Interviewer: What is the target, and what does the binder look like at the start?

Designer: The target is the archaeal large ribosomal subunit protein eL30, and the binder is a 73-residue minibinder. The poses, contacts and binding effects discussed here all come from a structure prediction model and its scoring of the interface; none is a laboratory measurement.

Target sequence: MAKKKTAESESLTLSKAIRMAVDSGKVEFGSRAAVKRSLLGKSKLIVLSSNCPSLTKNSIEKFCKLSSVPILDFDGSSLELGSVCGKPFPVSALCINEAGNSTILSFAKKTQ
Starting design: MFKTIEEAIEALLERVHELFGDNPESEAYIQWVDYLEEIKEDEDYYSGFKSLDELYEHLKKELDESAEMLYNN

Predicted structure:
């Protein structure tokens, strides 16, 4: 397996993977959807913006740990994540329910 | 100009209603309202601005840009 690219290159690749999942997969936007999906374990990956409110982030992390849903931290604000998704609104949390043609799920490798 | 975070967010919510209120069931309207309500409760976010006026102008600019994006369809 090739070594990962630099952090800057990886961020650009992550953004493309997110947009591909939005365009070709099934996603849901917003902290309310993310809390619900994390609680039910009915998502493949939750992506959080860097400025996701602490109360919401703590709930999502707790539920994802219990339901074994991986979390990926996006290095950008909610407005940047929304722009990456091609949406006219900020996205604090993004649920990847089906990745479609995206490689986004490979970014969510768990460490032991 | 703004003395509290509540005043600044209320002004932004009025603009959300102006820009997206014709379709209050739209995803953009719902998501912008939810986001601004979350910021109102998130001191770590808004305390990073030098003033409430700067916070307001930043969010207003992004709100207006988002409305332009919607009209590109």
């Amino acid at each position: 397996m090739a070594k990962k690219k630099t952090a800057e290159s990886e961020s650009l690749t992550l953004s493309k993977a997110i947009r591909m999942a939005v365009d070709s997969g099934k996603v849901e936007f917003g902290s309310r959807a993310a809390v619900k999906r994390s609680l039910l374990g009915k998502s493949k990956l939750i992506v959080l913006s860097s400025n996701c409110p602490s109360l919401t982030k703590n709930s999502i992390e707790k539920f994802c740990k219990l339901s074994s849903v991986p979390i990926l931290d996006f290095d950008g604000s909610s407005l940047e994540l929304g722009s990456v998704c091609g949406k006219p609104f900020p996205v604090s949390a993004l649920c990847i329910n089906e990745a479609g043609n995206s490689t986004i799920l490979s970014f969510a490798k768990k460490t032991q | 100009m703004f003395k509290t975070i509540e005043e600044a967010i209320e002004a932004l919510l009025e603009r959300v209603h102006e820009l997206f209120g014709d379709n209050p069931e739209s995803e953009a309207y719902i998501q912008w309202v939810d986001y601004l309500e979350e910021i109102k409760e998130d001191e770590d976010y808004y305390s990073g601005f030098k003033s409430l006026d700067e916070l307001y102008e930043h969010l207003k600019k992004e709100l207006d840009e988002s409305a332009e994006m919607l009209y590109n369809n």

Interviewer: How does that starting design sit?

Designer: Mostly through its helix 2, with helix 4 alongside. On helix 2, the binder's Glu27, Gln31 and Trp32 lie against the target's Phe89, and Gln31 and Trp32 also hydrogen-bond to the backbone of the target's Phe29 and Pro88. Asp34 forms a salt bridge with the target's Arg32, Tyr35 rests on Ser78 and Pro90, and Glu38 hydrogen-bonds to Ser31. Asp42, in the following loop, meets Pro53. On helix 4, Glu62 touches the target's Leu79, while Ser66, Met69 and Leu70 gather around Pro88. This is our first reference.

Interviewer: The first round is E27Q + Y35K + E38Y, all on helix 2. Would swapping them in improve our hit against the target?

Designer: No, a predicted setback, so the reference stays. The old residues meet the target's Phe89, Ser78, Pro90, Ser31 and Pro53; the model finds no reliable pose for the new ones. One likely problem is Y35K, which puts a charge where an aromatic ring rested on proline.

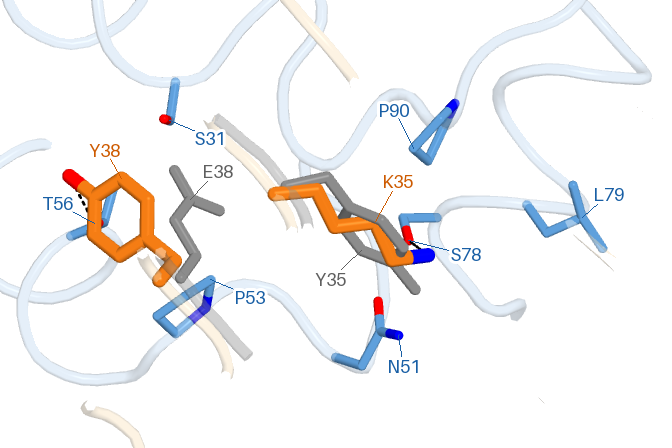
Close-up of E38Y and Y35K, old side chains gray and new ones orange, near the target's Ser31, Pro53, Ser78 and Pro90 in blue. Here and below, any dashes link polar atoms that lie close in one sampled model; the description keeps to bonds found in a majority of the models.

Interviewer: Next is Q31F + Y35L + L52F + K61S. For binding to the target, is that an upgrade or a downgrade?

Designer: A downgrade, by the model's estimate, and it is dropped. Leu52 and Lys61, on helix 4, have no steady target contact to lose. Gln31 does: phenylalanine could still meet the target's Phe89, but its side chain can't replace the hydrogen bond to Phe29's backbone. That may be the cost, though the pose is too uncertain to confirm it.

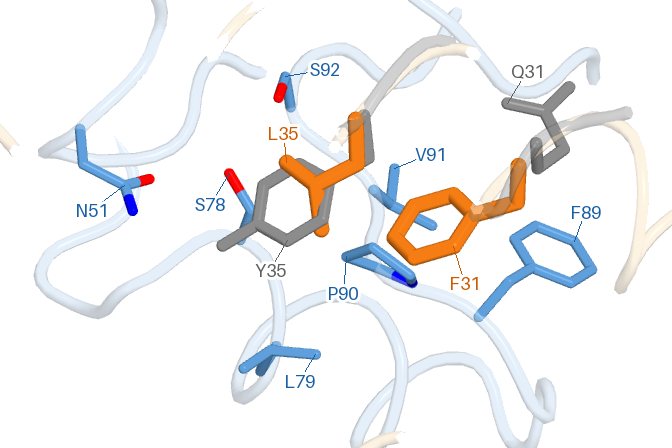
Close-up of Y35L and Q31F, laid onto the earlier design's pose, near the target's Ser78, Phe89 and Pro90.

Interviewer: Give me a call on Q31R + D42L: keep, cut, or indifferent?

Designer: Cut; predicted binding worsens, and the reference holds. Gln31 again gives up its place by the target's Phe29 and Phe89, this time to a longer, charged side chain, and Asp42 leaves Pro53. The added bulk and charge at 31 may fit poorly, but the two swaps can't be separated.

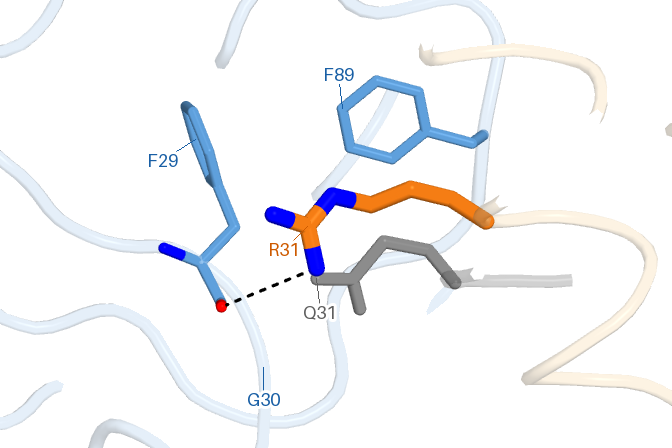
Close-up of Q31R near the target's Phe29, Gly30 and Phe89.

Interviewer: Now two methionines, D42M + S66M, one in the loop and one on helix 4. Would they improve our hit?

Designer: No, it's a lateral change in the predictions, so the reference is kept. Met42 still meets the target's Pro53. Met66 keeps Pro88 and adds Phe89, as a larger, greasier side chain can, while the binder's Met69 loses its contact with Lys87. The gain and the loss may roughly cancel.

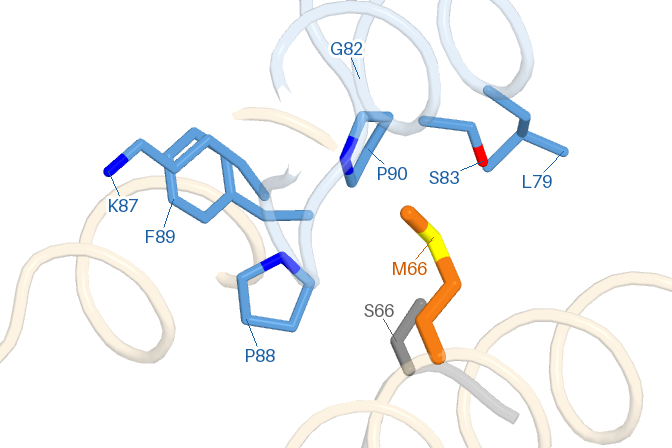
Close-up of S66M near the target's Lys87, Pro88 and Phe89.

Interviewer: D34F + E62D swaps an acid for a ring on helix 2 and shortens an acid on helix 4. Upgrade or downgrade?

Designer: Neither; a sideways move as modelled, and it isn't carried forward. Phe34 loses the salt bridge to the target's Arg32 but still lies against it, and Asp62 stays on Leu79 as Glu62 did. The ring's contact with arginine possibly makes up for the lost charge pair.

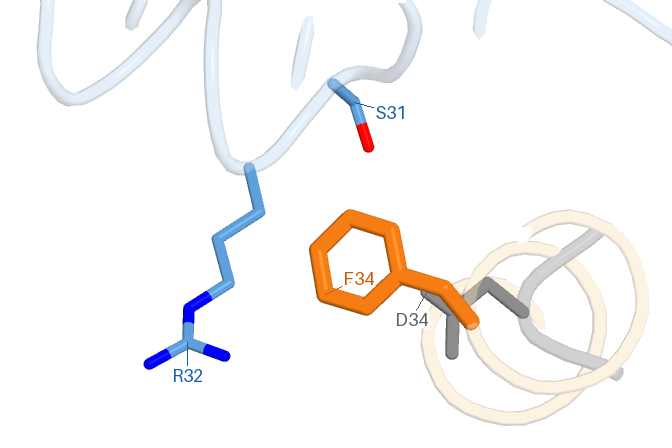
Close-up of D34F near the target's Ser31 and Arg32.

Interviewer: D44G + K61S + E62D comes next. Keep, cut, or indifferent?

Designer: Keep; binding is predicted to improve, and this becomes the reference. The contacts hardly say why. Asp44, on helix 3, only grazed the target's Ser54, and Gly44 has no steady contact. Position 61 faces no target residue before or after, and Asp62 remains on Leu79. The gain belongs to the set.

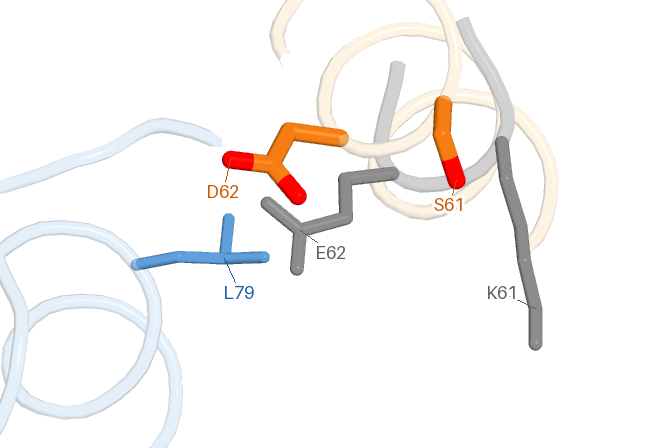
Close-up of E62D and K61S near the target's Leu79.

Interviewer: What do the contacts look like in this new reference, and would E27S + W32Y + E41D + D42F improve on it?

Designer: No, a severe setback in the predictions; the reference stands. In it, the binder's Glu27 meets the target's Phe29 and Phe89 and pairs with Lys87, Trp32 holds Phe89, Pro90 and Pro88's backbone, and Asp42 hydrogen-bonds to Ser54. Glu41 only grazes Leu55. With the swaps, the pose can't be trusted. D42F probably hurts, since phenylalanine's side chain can't make Asp42's hydrogen bonds, but three other changes came with it.

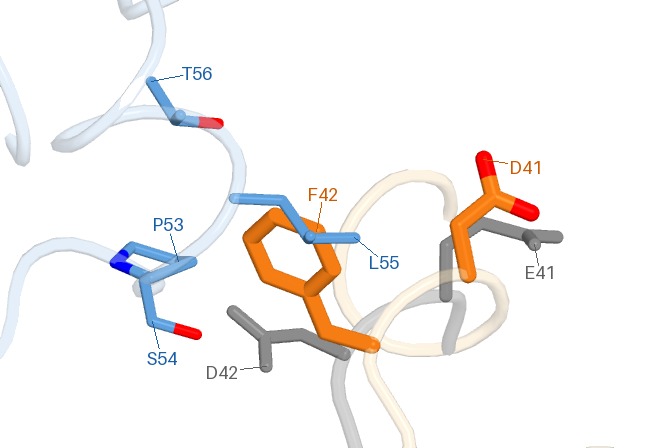
Close-up of D42F and E41D, laid onto the earlier design's pose, near the target's Pro53, Ser54 and Leu55.

Interviewer: A8V + E65I + L70F touches helix 1 and helix 4. Upgrade or downgrade?

Designer: An upgrade, as computed, and it becomes the reference. Glu65 had only a faint touch on the target's Leu79, whereas Ile65 settles against it. Phe70 keeps Leu70's contact with Pro88, and position 8 has no steady target contact. A greasy side chain facing leucine is a plausible source of the gain, though the swaps weren't tested apart.

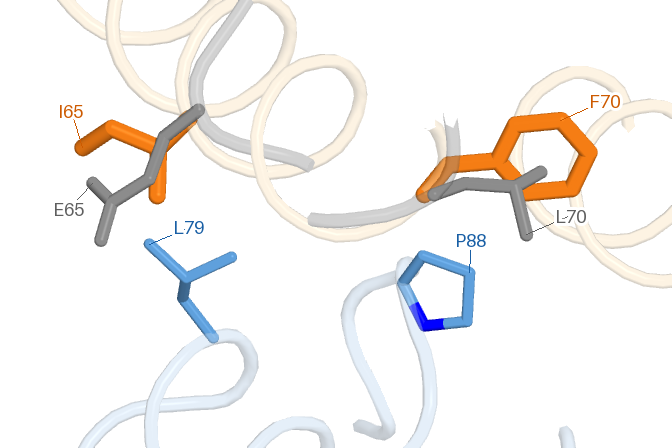
Close-up of L70F and E65I near the target's Leu79 and Pro88.

Interviewer: Then N23H + Y35L + E41A + L63I. Keep, cut, or indifferent?

Designer: Keep; predicted binding improves, and the reference moves again. Leu35 holds the target's Pro90 as Tyr35 did and adds Pro53, which suits a greasy side chain. Positions 23 and 63 have no steady contact, and 41 still only brushes Leu55. Elsewhere, the binder's Ala28 gains Phe89 and Ser66 gains a hydrogen bond to Pro88's backbone, while Glu27 loses Phe29 and its Lys87 salt bridge, and Trp32 loses Phe89. Y35L also appeared in a losing set earlier, so its effect may depend on its company.

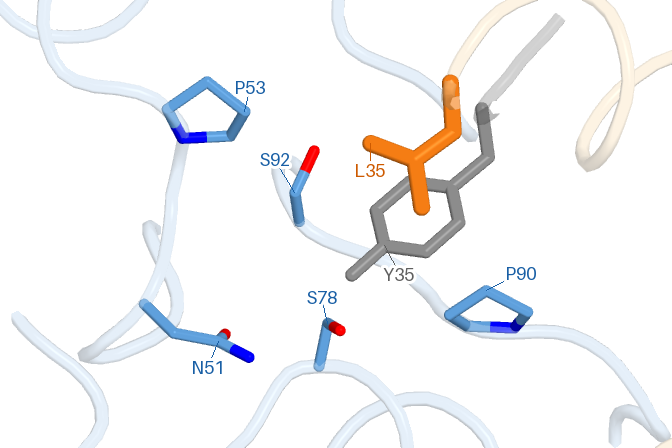
Close-up of Y35L near the target's Pro53 and Pro90.

Interviewer: E27Y + Q31D + L35Y puts tyrosine back at 35. Would it improve our hit?

Designer: No, a large setback is predicted, and the reference stays. Glu27 and Gln31 both sit on the target's Phe89, Gln31 also reaches Phe29, and Leu35 covers Pro53 and Pro90. No dependable pose survives. Tyr35 was tolerated in earlier references, so it is unlikely to be the whole story; Q31D, with a shorter, charged side chain, is a reasonable suspect.

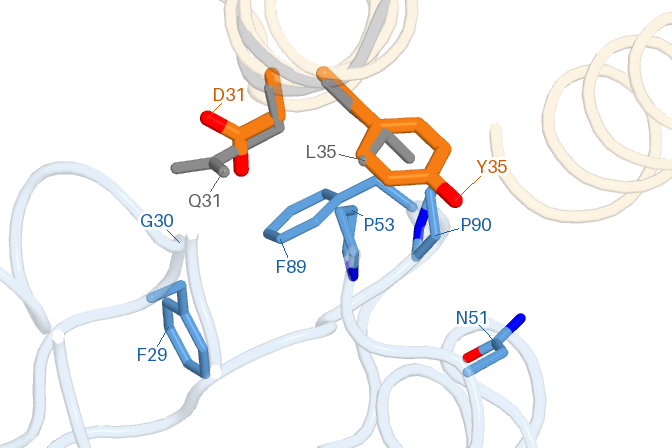
Close-up of Q31D and L35Y, laid onto the earlier design's pose, near the target's Phe29, Pro53, Phe89 and Pro90.

Interviewer: A28L + Q31N + E38K + D42E: upgrade or downgrade?

Designer: A downgrade, and a steep one in the model's view, so it goes no further. The reference has Ala28 and Gln31 on the target's Phe89, Glu38 hydrogen-bonded to Ser31 and Thr56, and Asp42 bonded to Ser54 and to the backbone of Ser54 and Leu55. The variant's own contacts can't be read with confidence. E38K reverses a charge in the middle of that polar patch, which may be part of the damage.

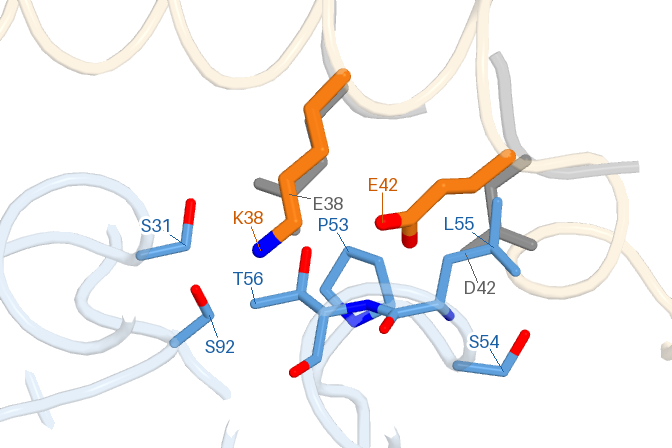
Close-up of E38K and D42E, laid onto the earlier design's pose, near the target's Ser31, Ser54, Leu55 and Thr56.

Interviewer: A41L + D62I adds grease on helices 2 and 4. Your call?

Designer: Cut; binding is expected to worsen sharply, and the reference is unchanged. Ala41 only skims the target's Leu55, and Asp62 rests on Leu79. Isoleucine beside Leu79 looks harmless on paper, and Ile65 already sits there, so the contacts don't explain this loss.

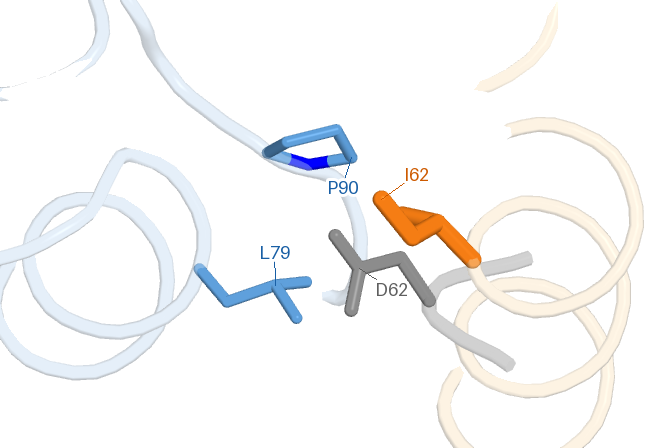
Close-up of D62I near the target's Leu79 and Pro90.

Interviewer: Q31H + D42N + M69Q keeps things polar. Would it improve our hit?

Designer: No, a marked setback by prediction; the reference remains. Gln31 and Asp42 are the hydrogen-bonding residues at the target's Phe29 and at Ser54 and Leu55, and Met69 lies on Ser83 and Pro88. D42N is nearly the same size but drops the negative charge, which may matter here. The other two swaps could be equally to blame.

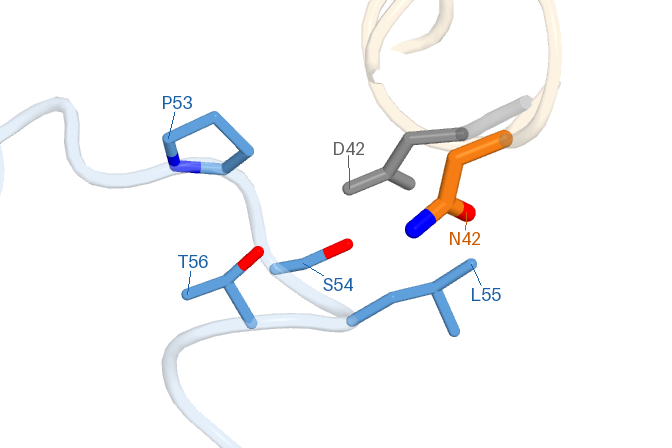
Close-up of D42N, laid onto the earlier design's pose, near the target's Pro53, Ser54 and Leu55.

Interviewer: E27Q + M69R removes a negative charge and adds a positive one. Upgrade or downgrade?

Designer: An upgrade, according to the model, and it becomes the reference. Gln27 stays on the target's Phe89, as Glu27 did. Arg69 keeps Pro88 but gives up Ser83. Asp34 gains packing against Arg32, and Gln31 loses its packing on Phe29 while keeping the backbone hydrogen bond. With gains and losses this mixed, the contacts don't settle which swap helps.

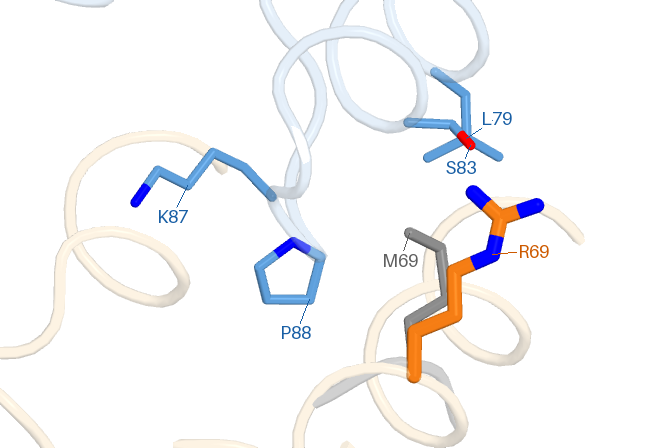
Close-up of M69R near the target's Ser83, Lys87 and Pro88.

Interviewer: Q27N + I65Y + S66D: keep, cut, or indifferent?

Designer: Cut; predicted binding drops heavily, and the reference holds. Gln27 covers the target's Phe89, Ile65 covers Leu79, and Ser66 hydrogen-bonds to Pro88's backbone. The model loses its grip on the pose. S66D brings a charge to a spot held by a small neutral side chain, which may be one reason among three candidates.

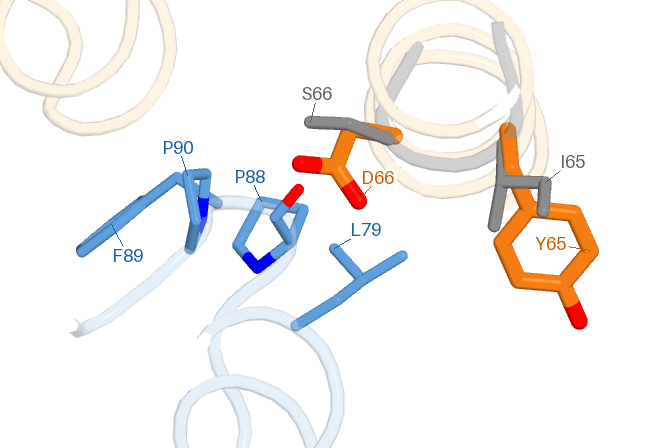
Close-up of I65Y and S66D, laid onto the earlier design's pose, near the target's Leu79 and Pro88.

Interviewer: I39D + D62A + I65M + F70Q. Would that improve our hit?

Designer: No, a big setback as modelled, and the reference stays. Ile39 barely meets the target's Pro53, but Asp62 and Ile65 share Leu79, and Phe70 lies on Pro88. F70Q trades an aromatic ring for a polar side chain against proline, a likely weakness, though nothing isolates it.

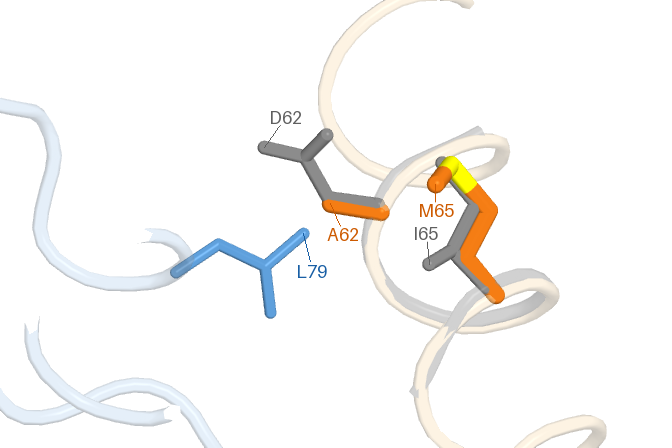
Close-up of D62A and I65M, laid onto the earlier design's pose, near the target's Leu79.

Interviewer: Q27K + Q31Y + F70M: upgrade or downgrade?

Designer: A downgrade, predicted to be large, so it is set aside. Both glutamines sit on the target's Phe89, with Gln31 also bonded to Phe29's backbone, and Phe70 is on Pro88. Tyrosine is much bulkier than glutamine and may not fit at 31, but the uncertain pose leaves all three under suspicion.

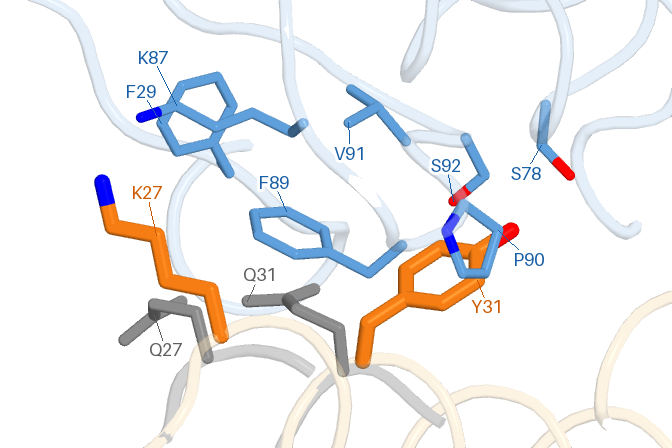
Close-up of Q31Y and Q27K, laid onto the earlier design's pose, near the target's Phe29, Lys87 and Phe89.

Interviewer: Q31E + E38Q exchanges an amide and an acid on helix 2. Your call?

Designer: Cut; binding is predicted to worsen, and the reference stays. Here the contacts are readable. Glu31 keeps the target's Phe89 but loses the hydrogen bond to Phe29's backbone. Gln38 keeps Ser31 and adds a hydrogen bond to Thr56. The loss at 31 is the visible cost, so it probably outweighs the gain at 38.

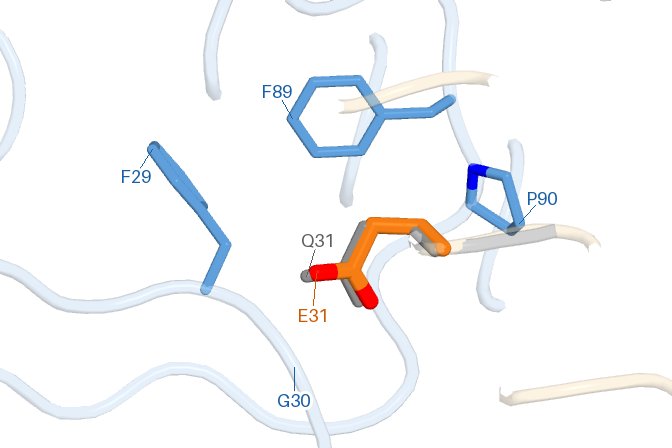
Close-up of Q31E near the target's Phe29, Gly30 and Phe89.

Interviewer: And A28V + E38Q + R69Y + F70I?

Designer: No, not an improvement on the reference but a serious predicted setback. Ala28 sits on the target's Phe89, Glu38 bonds to Ser31, and Arg69 and Phe70 both cover Pro88. The new pose is unreliable. Two neighbors change at once around Pro88, and F70I gives up an aromatic ring there, which may contribute.

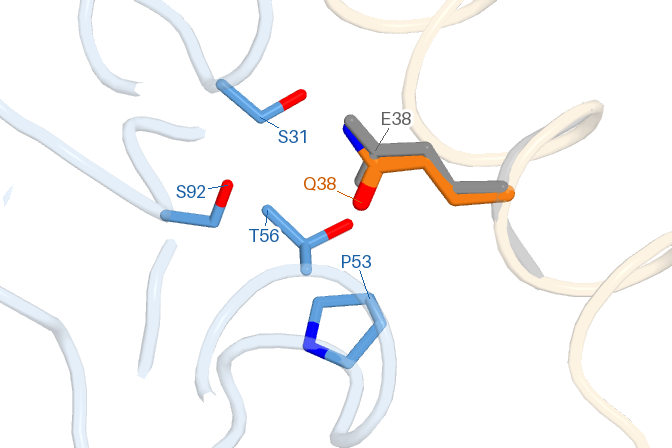
Close-up of E38Q, laid onto the earlier design's pose, near the target's Ser31, Pro53 and Thr56.

Interviewer: So which design finishes on top?

Designer: The reference set by E27Q + M69R, which also carries the three earlier sets we kept. It is predicted to be far better than the starting design, with a confidently modelled interface. Whether it really binds is unknown.

Final design: MFKTIEEVIEALLERVHELFGDHPESQAYIQWVDLLEEIKADEGYYSGFKSLDELYEHLKSDIDISAERFYNN

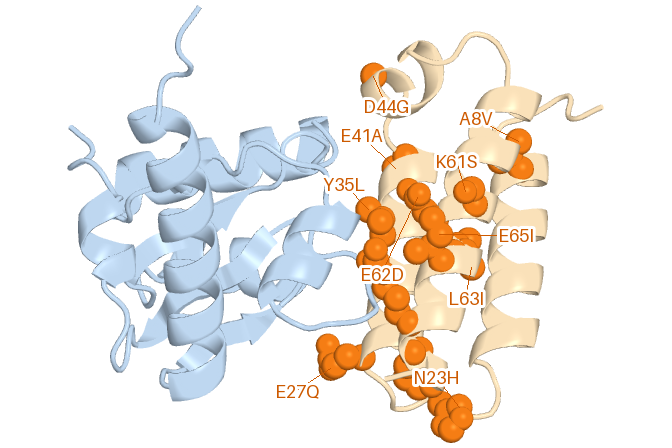
The whole final complex, target pale blue and binder pale orange, with side chains that differ from the start as orange spheres.

Interviewer: What does this target want from a binder?

Designer: The predictions favor glutamine at 31, on the target's Phe89 and bonded to Phe29's backbone. Seven replacements there all lost, though always in company. Around it, they favor small Ala28, Gln27 or Glu27, and Trp32 near Pro90.

Interviewer: And the polar spots?

Designer: Keep an acid at 42 for the target's Ser54 and Leu55, preferably aspartate: glutamate sat in a losing set, while methionine was neutral only in the first reference. Glu38 suits Ser31; its replacements lost, but never alone. Asp34 pairs with Arg32, yet phenylalanine was tolerated there.

Interviewer: The greasy ones?

Designer: Leu35 for the target's Pro53 and Pro90, Ile65 for Leu79, and Phe70 with Arg69 for Pro88. Ser66 bonds to Pro88's backbone, and Asp62 beside Leu79 is best left alone. What to avoid is charge or extra bulk at 31, lost hydrogen bonds at 42, and a polar side chain at 70. Since the swaps came in sets, treat these as leanings to test one at a time.